Nanobody substitutions against a ComFB family protein

The target is a late competence development ComFB family protein from Gammaproteobacteria.

Target sequence: MFQIKNFYEQLVQDYLWKRMEGEREEPWEGFFEDVACLALNRLPCRYVRHTVDLGAHLGDQDFADMESKVAEAVDKAIEQVRTHPRHRD

Starting nanobody, numbered sequentially along the chain: QVQLVESGGGLVQAGGSLRLSCAASGFPFSSKDLYWYRQAPGKEREWVAAISSDGGGTEYADSVKGRFTISRDNAKNTVYLQMNSLKPEDTAVYYCYVLFAGRYWGQGTQVTVSA

Predicted complex (target, then binder):
Amino acid sequence: MFQIKNFYEQLVQDYLWKRMEGEREEPWEGFFEDVACLALNRLPCRYVRHTVDLGAHLGDQDFADMESKVAEAVDKAIEQVRTHPRHRD
Amino acid sequence: QVQLVESGGGLVQAGGSLRLSCAASGFPFSSKDLYWYRQAPGKEREWVAAISSDGGGTEYADSVKGRFTISRDNAKNTVYLQMNSLKPEDTAVYYCYVLFAGRYWGQGTQVTVSA
Repeated sequence: MFQIKNFYEQLVQDYLWKRMEGEREEPWEGFFEDVACLALNRLPCRYVRHTVDLGAHLGDQDFADMESKVAEAVDKAIEQVRTHPRHRD
Repeated sequence: QVQLVESGGGLVQAGGSLRLSCAASGFPFSSKDLYWYRQAPGKEREWVAAISSDGGGTEYADSVKGRFTISRDNAKNTVYLQMNSLKPEDTAVYYCYVLFAGRYWGQGTQVTVSA
């Protein structure tokens, strides 16, 4: 068994945490997970064995590009989930 | 607001030791990797050490391996850098850094190593 991580998962969670600062609660159970899934499926993958390896060496422009992609993907995912909520039959 | 406050710098003789601390607030500290960088006069800021959120993963620049140890205390929201066998070339301002929906630096703490 081995462990790998997609670096974009941390970036998406960080962005959502900061975006949701001051929010009372999610609109329904699983809303943030649905947003995260849609956002991650729109983002390129960046797999690493240890997140510190990438984080320690990430250049200014590369990071800015990644943050821009994350913001766009998460913002779009929020709108999509809010306008097309998923319900069980 | 993200805040990082370094402390523990000072003047020390070559071969001596110092322990730096970085008190953190304004973000979910236990969920984030933490980093130490340094910048000597007239040089670019360079990475020194990193520690993963759970403390299980540490990485060091080749120039400090075996001499420096990064650690963290999630209960105190604090990351540490134990610096042993200090050399004059370790003289720099040391910065704590976190990547959390932006890049955040502390104010830095001066370390001066005399021959």

All structures and outcomes here are computed predictions, with nothing measured in a laboratory.

1. Q: In the starting binder, the first reference, Asp33 hydrogen-bonds to target Thr51 and the Val52 backbone, while Tyr35 rests on target Gly55 and Ala56. What does D33E/Y35A do?

A: It scores below the reference, which stays until a design beats it. Glu33 keeps the Thr51 bond and forms a salt bridge with target Lys5, but the pose shifts and binder Trp47 leaves target Ala56 and His57. Alanine may be too small to replace the ring.

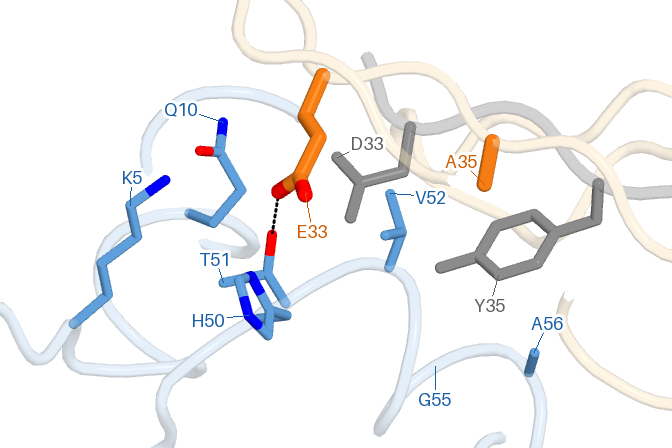
D33E/Y35A, with old side chains gray, new ones orange, and target residues including Lys5, Thr51 and Val52 blue. In every panel, a dashed line is a polar contact in that particular model; a bond that most other predictions lack is treated as absent in the text.

2. Q: In the binder's CDR3 loop, Phe100 touches target Asp14 and Trp17, while Arg103 pairs with target Asp60 and lies against Phe63. How does F100I/R103Y fare?

A: It scores about level and is not kept. Ile100 retains both contacts, and Tyr103 touches Phe63 and hydrogen-bonds to the Asp60 backbone, perhaps offsetting the lost salt bridge.

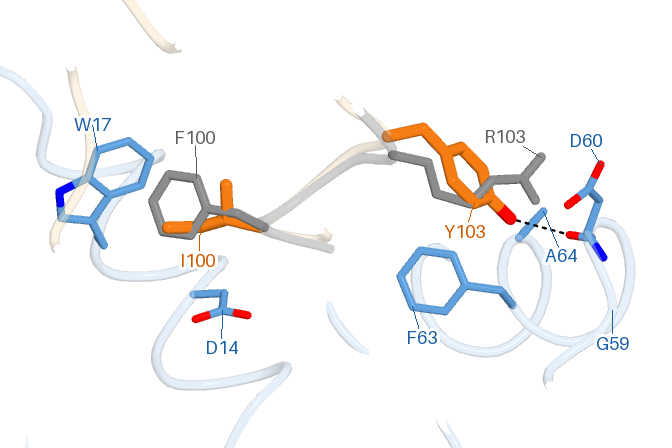
F100I/R103Y with target Asp14, Trp17, Asp60 and Phe63.

3. Q: Binder Ser52 in CDR2 grazes target Val52, and Leu99 in CDR3 meets target Phe7 and Phe63. What follows from S52D/L99I?

A: The design is predicted to bind more tightly and becomes the reference. Ile99 sits against target Gly55 and Phe63, and binder Tyr35 gains contact with Val52. Asp52 remains peripheral, so better packing is plausible, though neither substitution is tested alone.

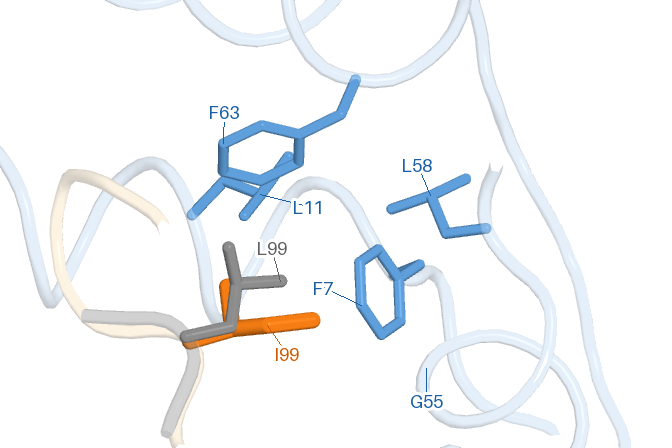
L99I with target Phe7, Gly55 and Phe63.

4. Q: Binder Ile99 contacts target Gly55 and Phe63, while Gly102 skims target Phe63 and Glu67. How does I99L/G102N compare?

A: It scores below the reference. Leu99 reaches target Phe7, Leu11 and Phe63 but leaves Gly55, and Asn102 adds nothing. Isoleucine's shape may fit better, although Asn102 could also be responsible.

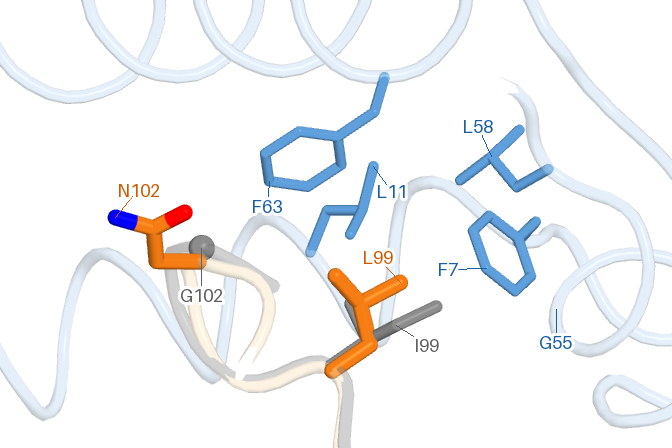
I99L/G102N with target Phe7, Leu11, Gly55 and Phe63.

5. Q: Binder Pro28 in CDR1 lies against target Trp17, and Tyr104 in CDR3 hydrogen-bonds to target Lys18. What happens with P28N/Y104A?

A: Predicted binding is far weaker. Neither new residue holds a lasting contact, so the binder probably loses its hold on this stretch of target helix.

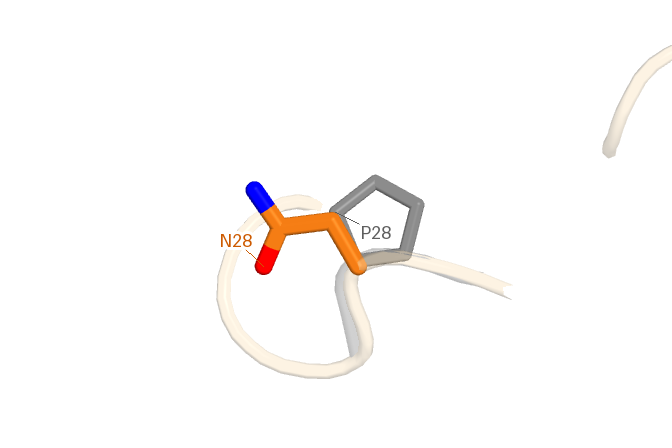
P28N, with the old binder overlaid on the new pose and no target residue near enough to draw.

6. Q: Binder Tyr35 covers target Val52, Gly55 and Ala56, while Gly102 makes only glancing contact. Where does Y35R/G102Y rank?

A: It scores far below the reference. Arg35 bonds to the target's Thr51 backbone but gives up Val52 and Ala56, Tyr102 meets target Lys18 and Glu67, and binder Pro28 leaves target Trp17. A charge on a nonpolar patch, or bulk replacing glycine, may be the cause.

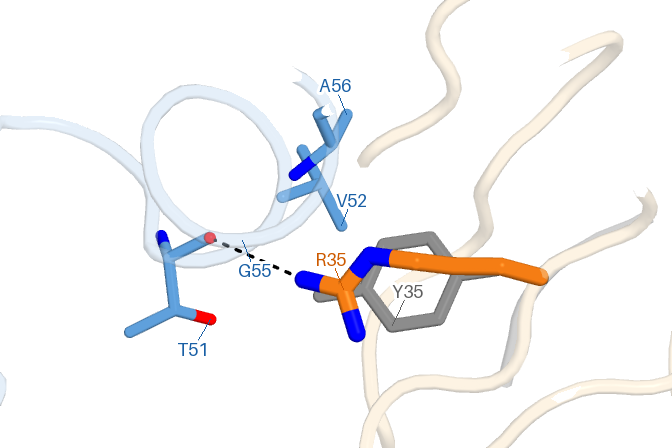
Y35R with target Thr51, Val52, Gly55 and Ala56.

7. Q: Binder Phe27 in CDR1 has no stable contact, while Phe100 touches target Asp14 and Trp17. What does F27W/F100Y do?

A: The design is predicted to bind more weakly. Trp27 finds no partner, and Tyr100 keeps only Asp14. Losing aromatic packing against Trp17 may account for the drop.

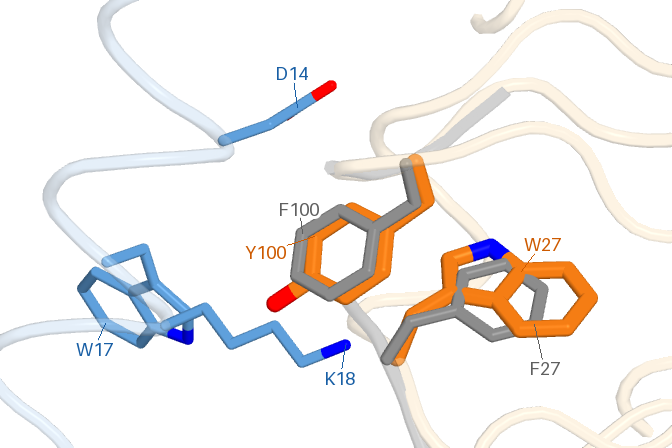
F27W/F100Y with target Asp14, Trp17 and Lys18.

8. Q: Binder Pro28 meets target Trp17, Asp33 bonds to target Thr51, Arg103 pairs with target Asp60, and Asp54 in CDR2 lacks a regular partner. How does P28S/D33T/D54F/R103F fare?

A: It scores far below the reference. No reliable arrangement of the complex emerges, so contacts cannot explain the result, though replacing several interface residues together is a likely cause.

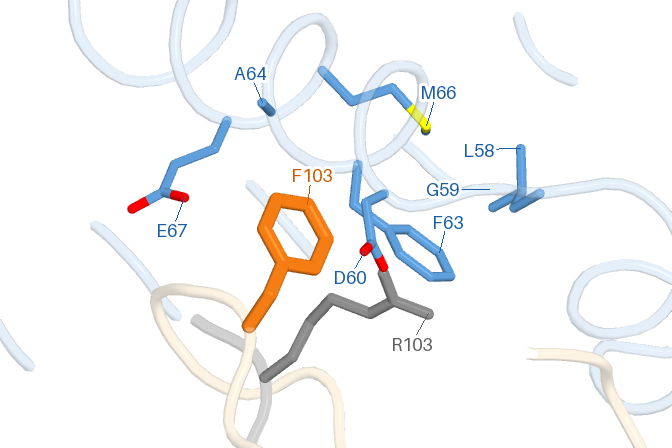
R103F with target Leu58, Asp60 and Phe63.

9. Q: Binder Tyr35 covers target Val52, Gly55 and Ala56, binder Ala50 also meets Val52, and binder Asp52 and Gly102 are peripheral. What comes of Y35T/A50L/D52N/G102D?

A: Predicted binding weakens. Leu50 adds contact with target His50, but Thr35 reaches only Val52, Asn52 has no partner, and Asp102 sits near target Glu67. Lost packing and repulsion between acids may both contribute.

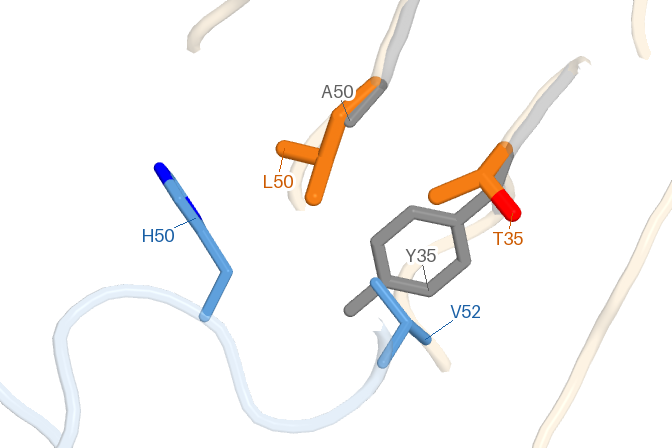
Y35T/A50L with target His50 and Val52, the old binder overlaid on the new pose.

10. Q: Binder Lys32 in CDR1 hydrogen-bonds to target Gln10 and forms a salt bridge with Asp14, while binder Leu34, Asp54 and Gly102 touch little or nothing. How does K32H/L34M/D54E/G102S compare?

A: It scores above the reference and replaces it. His32 packs against and hydrogen-bonds to both Gln10 and Asp14, and Ser102 bonds to target Glu67. Met34 and Glu54 make no lasting contact, so the gain plausibly comes from compact hydrogen-bond donors facing target acids.

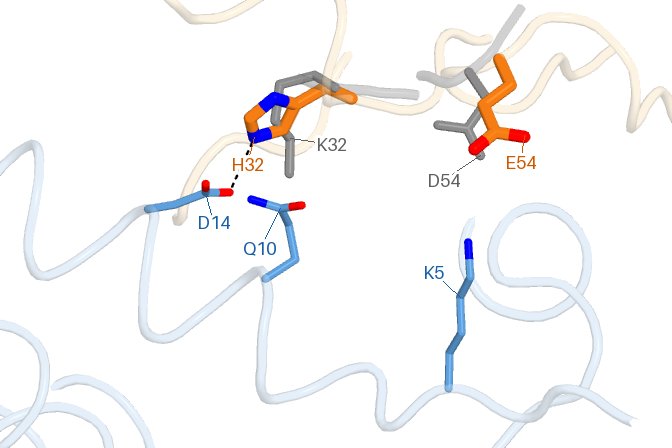
K32H/D54E with target Lys5, Gln10 and Asp14.

11. Q: Binder Ile51 in CDR2 brushes target Val52, and Tyr97 in CDR3 has no stable contact. What does I51Y/Y97R do?

A: Tighter binding is predicted, and both substitutions carry forward. Arg97 hydrogen-bonds to the target's Gly55 backbone, while Tyr51 stays peripheral. Binder Asp52 settles against Val52, and binder Glu54 pairs with target Lys5. Arginine's reach may help, though its effect is not isolated.

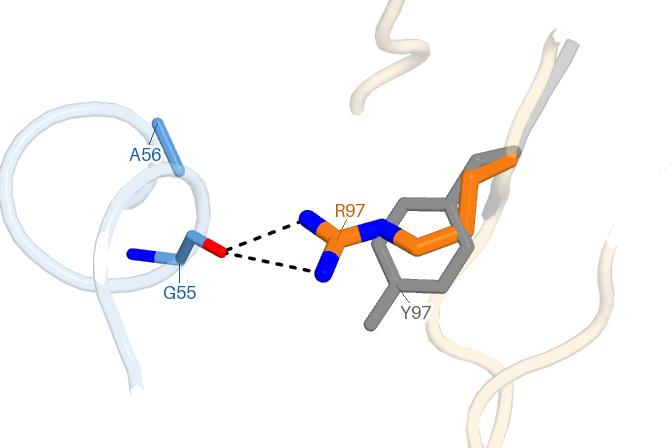
Y97R with target Gly55 and Ala56.

12. Q: Binder Ser31 grazes target Gln10, Asp52 touches target Val52, Arg103 pairs with target Asp60, and Tyr104 bonds to target Lys18. Where does S31K/D52F/R103N/Y104V rank?

A: It scores far below the reference. Lys31 and Val104 lack partners, Asn103 retains only target Phe63, and Phe52 moves to target His50. Binder Asp33 also loses its hydrogen bonds, so the cost probably reflects polar contacts lost across the interface.

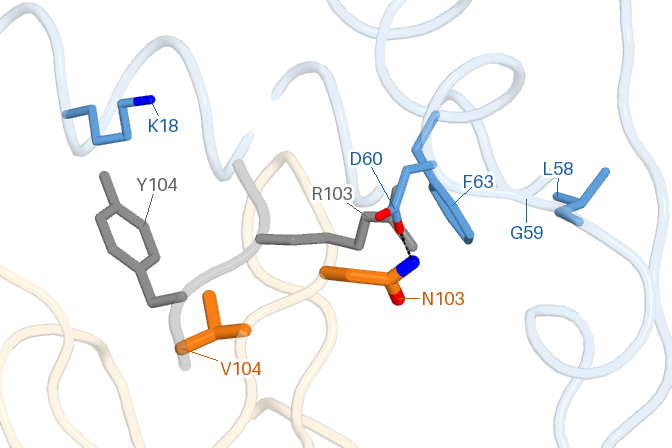
R103N/Y104V with target Lys18, Asp60 and Phe63.

13. Q: Binder Pro28 rests on target Trp17, Asp33 bonds to target Thr51 and Val52, and binder Ser31 and Tyr51 are peripheral. What happens with P28K/S31A/D33Y/Y51S?

A: The design is predicted to bind far more weakly. Its placement is too uncertain for contacts to be read, but tyrosine may not fit where the short Asp33 sits.

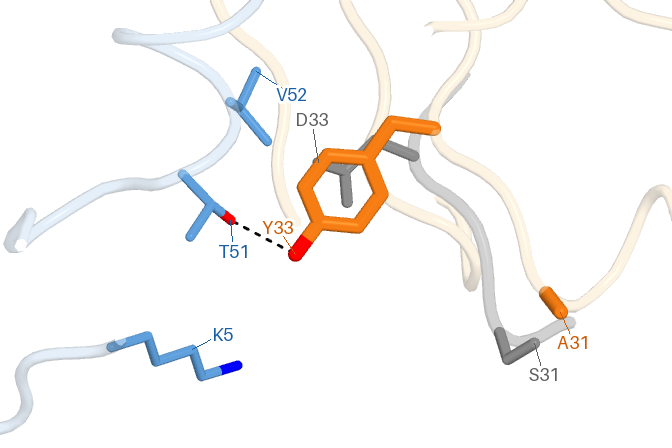
S31A/D33Y with target Lys5, Thr51 and Val52.

14. Q: Binder Pro28 meets target Trp17, His32 bonds to target Gln10 and Asp14, Arg97 bonds to target Gly55, and Ala101 nestles among target Asp14, Tyr15 and Lys18. How does P28W/H32I/R97Q/A101D fare?

A: It scores far below the reference. Trp28, Ile32 and Gln97 all disengage, and Asp101 loses Tyr15. These losses probably add up, and an acid beside Asp14 may compound them.

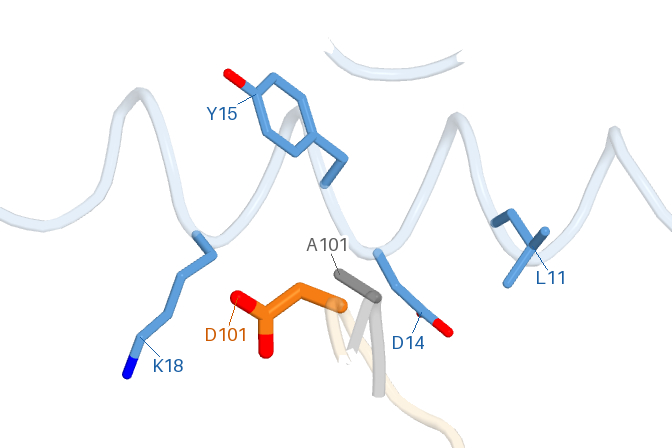
A101D with target Leu11, Asp14, Tyr15 and Lys18.

15. Q: Binder Gly56 in CDR2 skims target His50, while Ala101 touches target Asp14, Tyr15 and Lys18. What follows from G56A/A101G?

A: Predicted binding is essentially unchanged, and the reference stays. Ala56 remains peripheral, while Gly101 loses the packing but keeps a backbone hydrogen bond to Asp14. A new bond from the binder's Phe100 backbone to Lys18 may compensate.

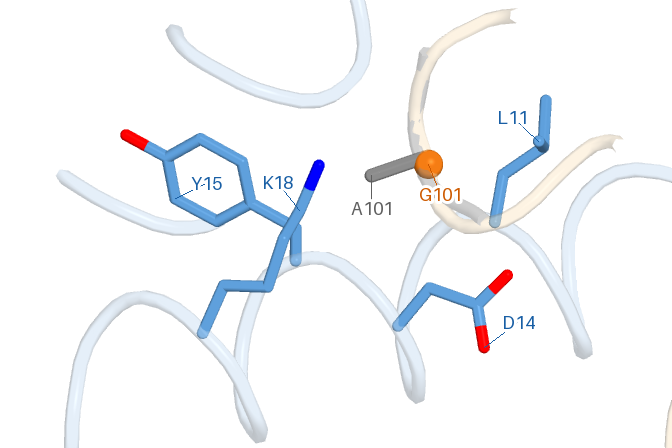
A101G with target Leu11, Asp14, Tyr15 and Lys18.

16. Q: Binder Asp52 touches target Val52, and Phe100 lies across target Asp14, Trp17 and Lys18. What does D52F/F100Y do?

A: It scores far below the reference. Tyr100 keeps those contacts and adds a hydrogen bond to Trp17, but Phe52 moves onto target Thr51 and binder Asp33 loses its hydrogen bonds. The same loss in design 12 suggests that Phe52 disrupts this site, although Tyr100 also appears in the lower-scoring design 7.

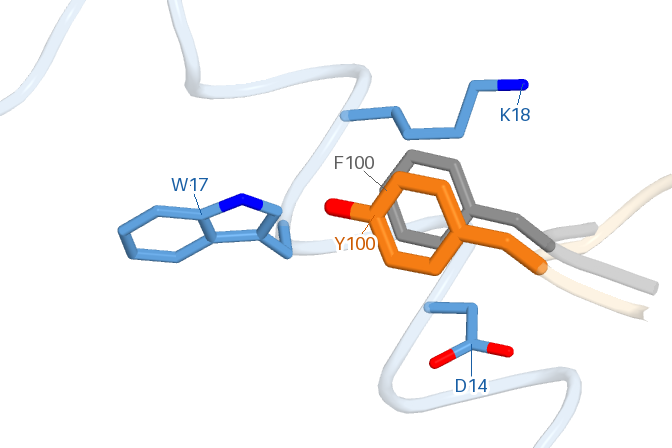
F100Y with target Asp14, Trp17 and Lys18.

The best is design 11, carrying K32H/L34M/I51Y/S52D/D54E/Y97R/L99I/G102S. It scores far above the start, and its interface is predicted with confidence.

Final sequence: QVQLVESGGGLVQAGGSLRLSCAASGFPFSSHDMYWYRQAPGKEREWVAAYDSEGGGTEYADSVKGRFTISRDNAKNTVYLQMNSLKPEDTAVYYCRVIFASRYWGQGTQVTVSA

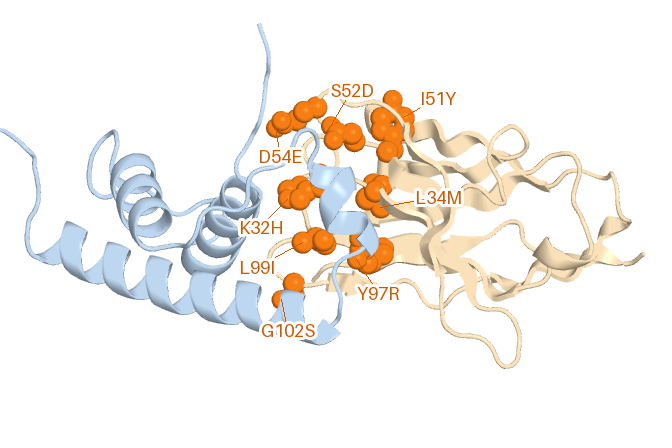
The final complex, target pale blue and binder pale orange, with side chains that differ from the start as orange spheres.

Along the target helix from Gln10 to Lys18, the predictions favor a binder with hydrogen-bonding His32 and Tyr104, nonpolar Pro28 and Phe100 against target Trp17, and a small residue at 101. Around target Thr51 to His57, they favor a short acid at binder position 33, aromatic Tyr35 and Trp47, and Arg97 reaching the target backbone. Near target Phe63 and Glu67, they favor branched Ile99, small polar Ser102, and arginine or possibly tyrosine at 103.

Because substitutions come in groups, individual preferences remain inferences. With that caution, the predictions argue against replacing binder Pro28, Asp33, Tyr35 or Tyr104, and against phenylalanine at 52, tyrosine at 100, or acids at 101 and 102, which face the target's own acids.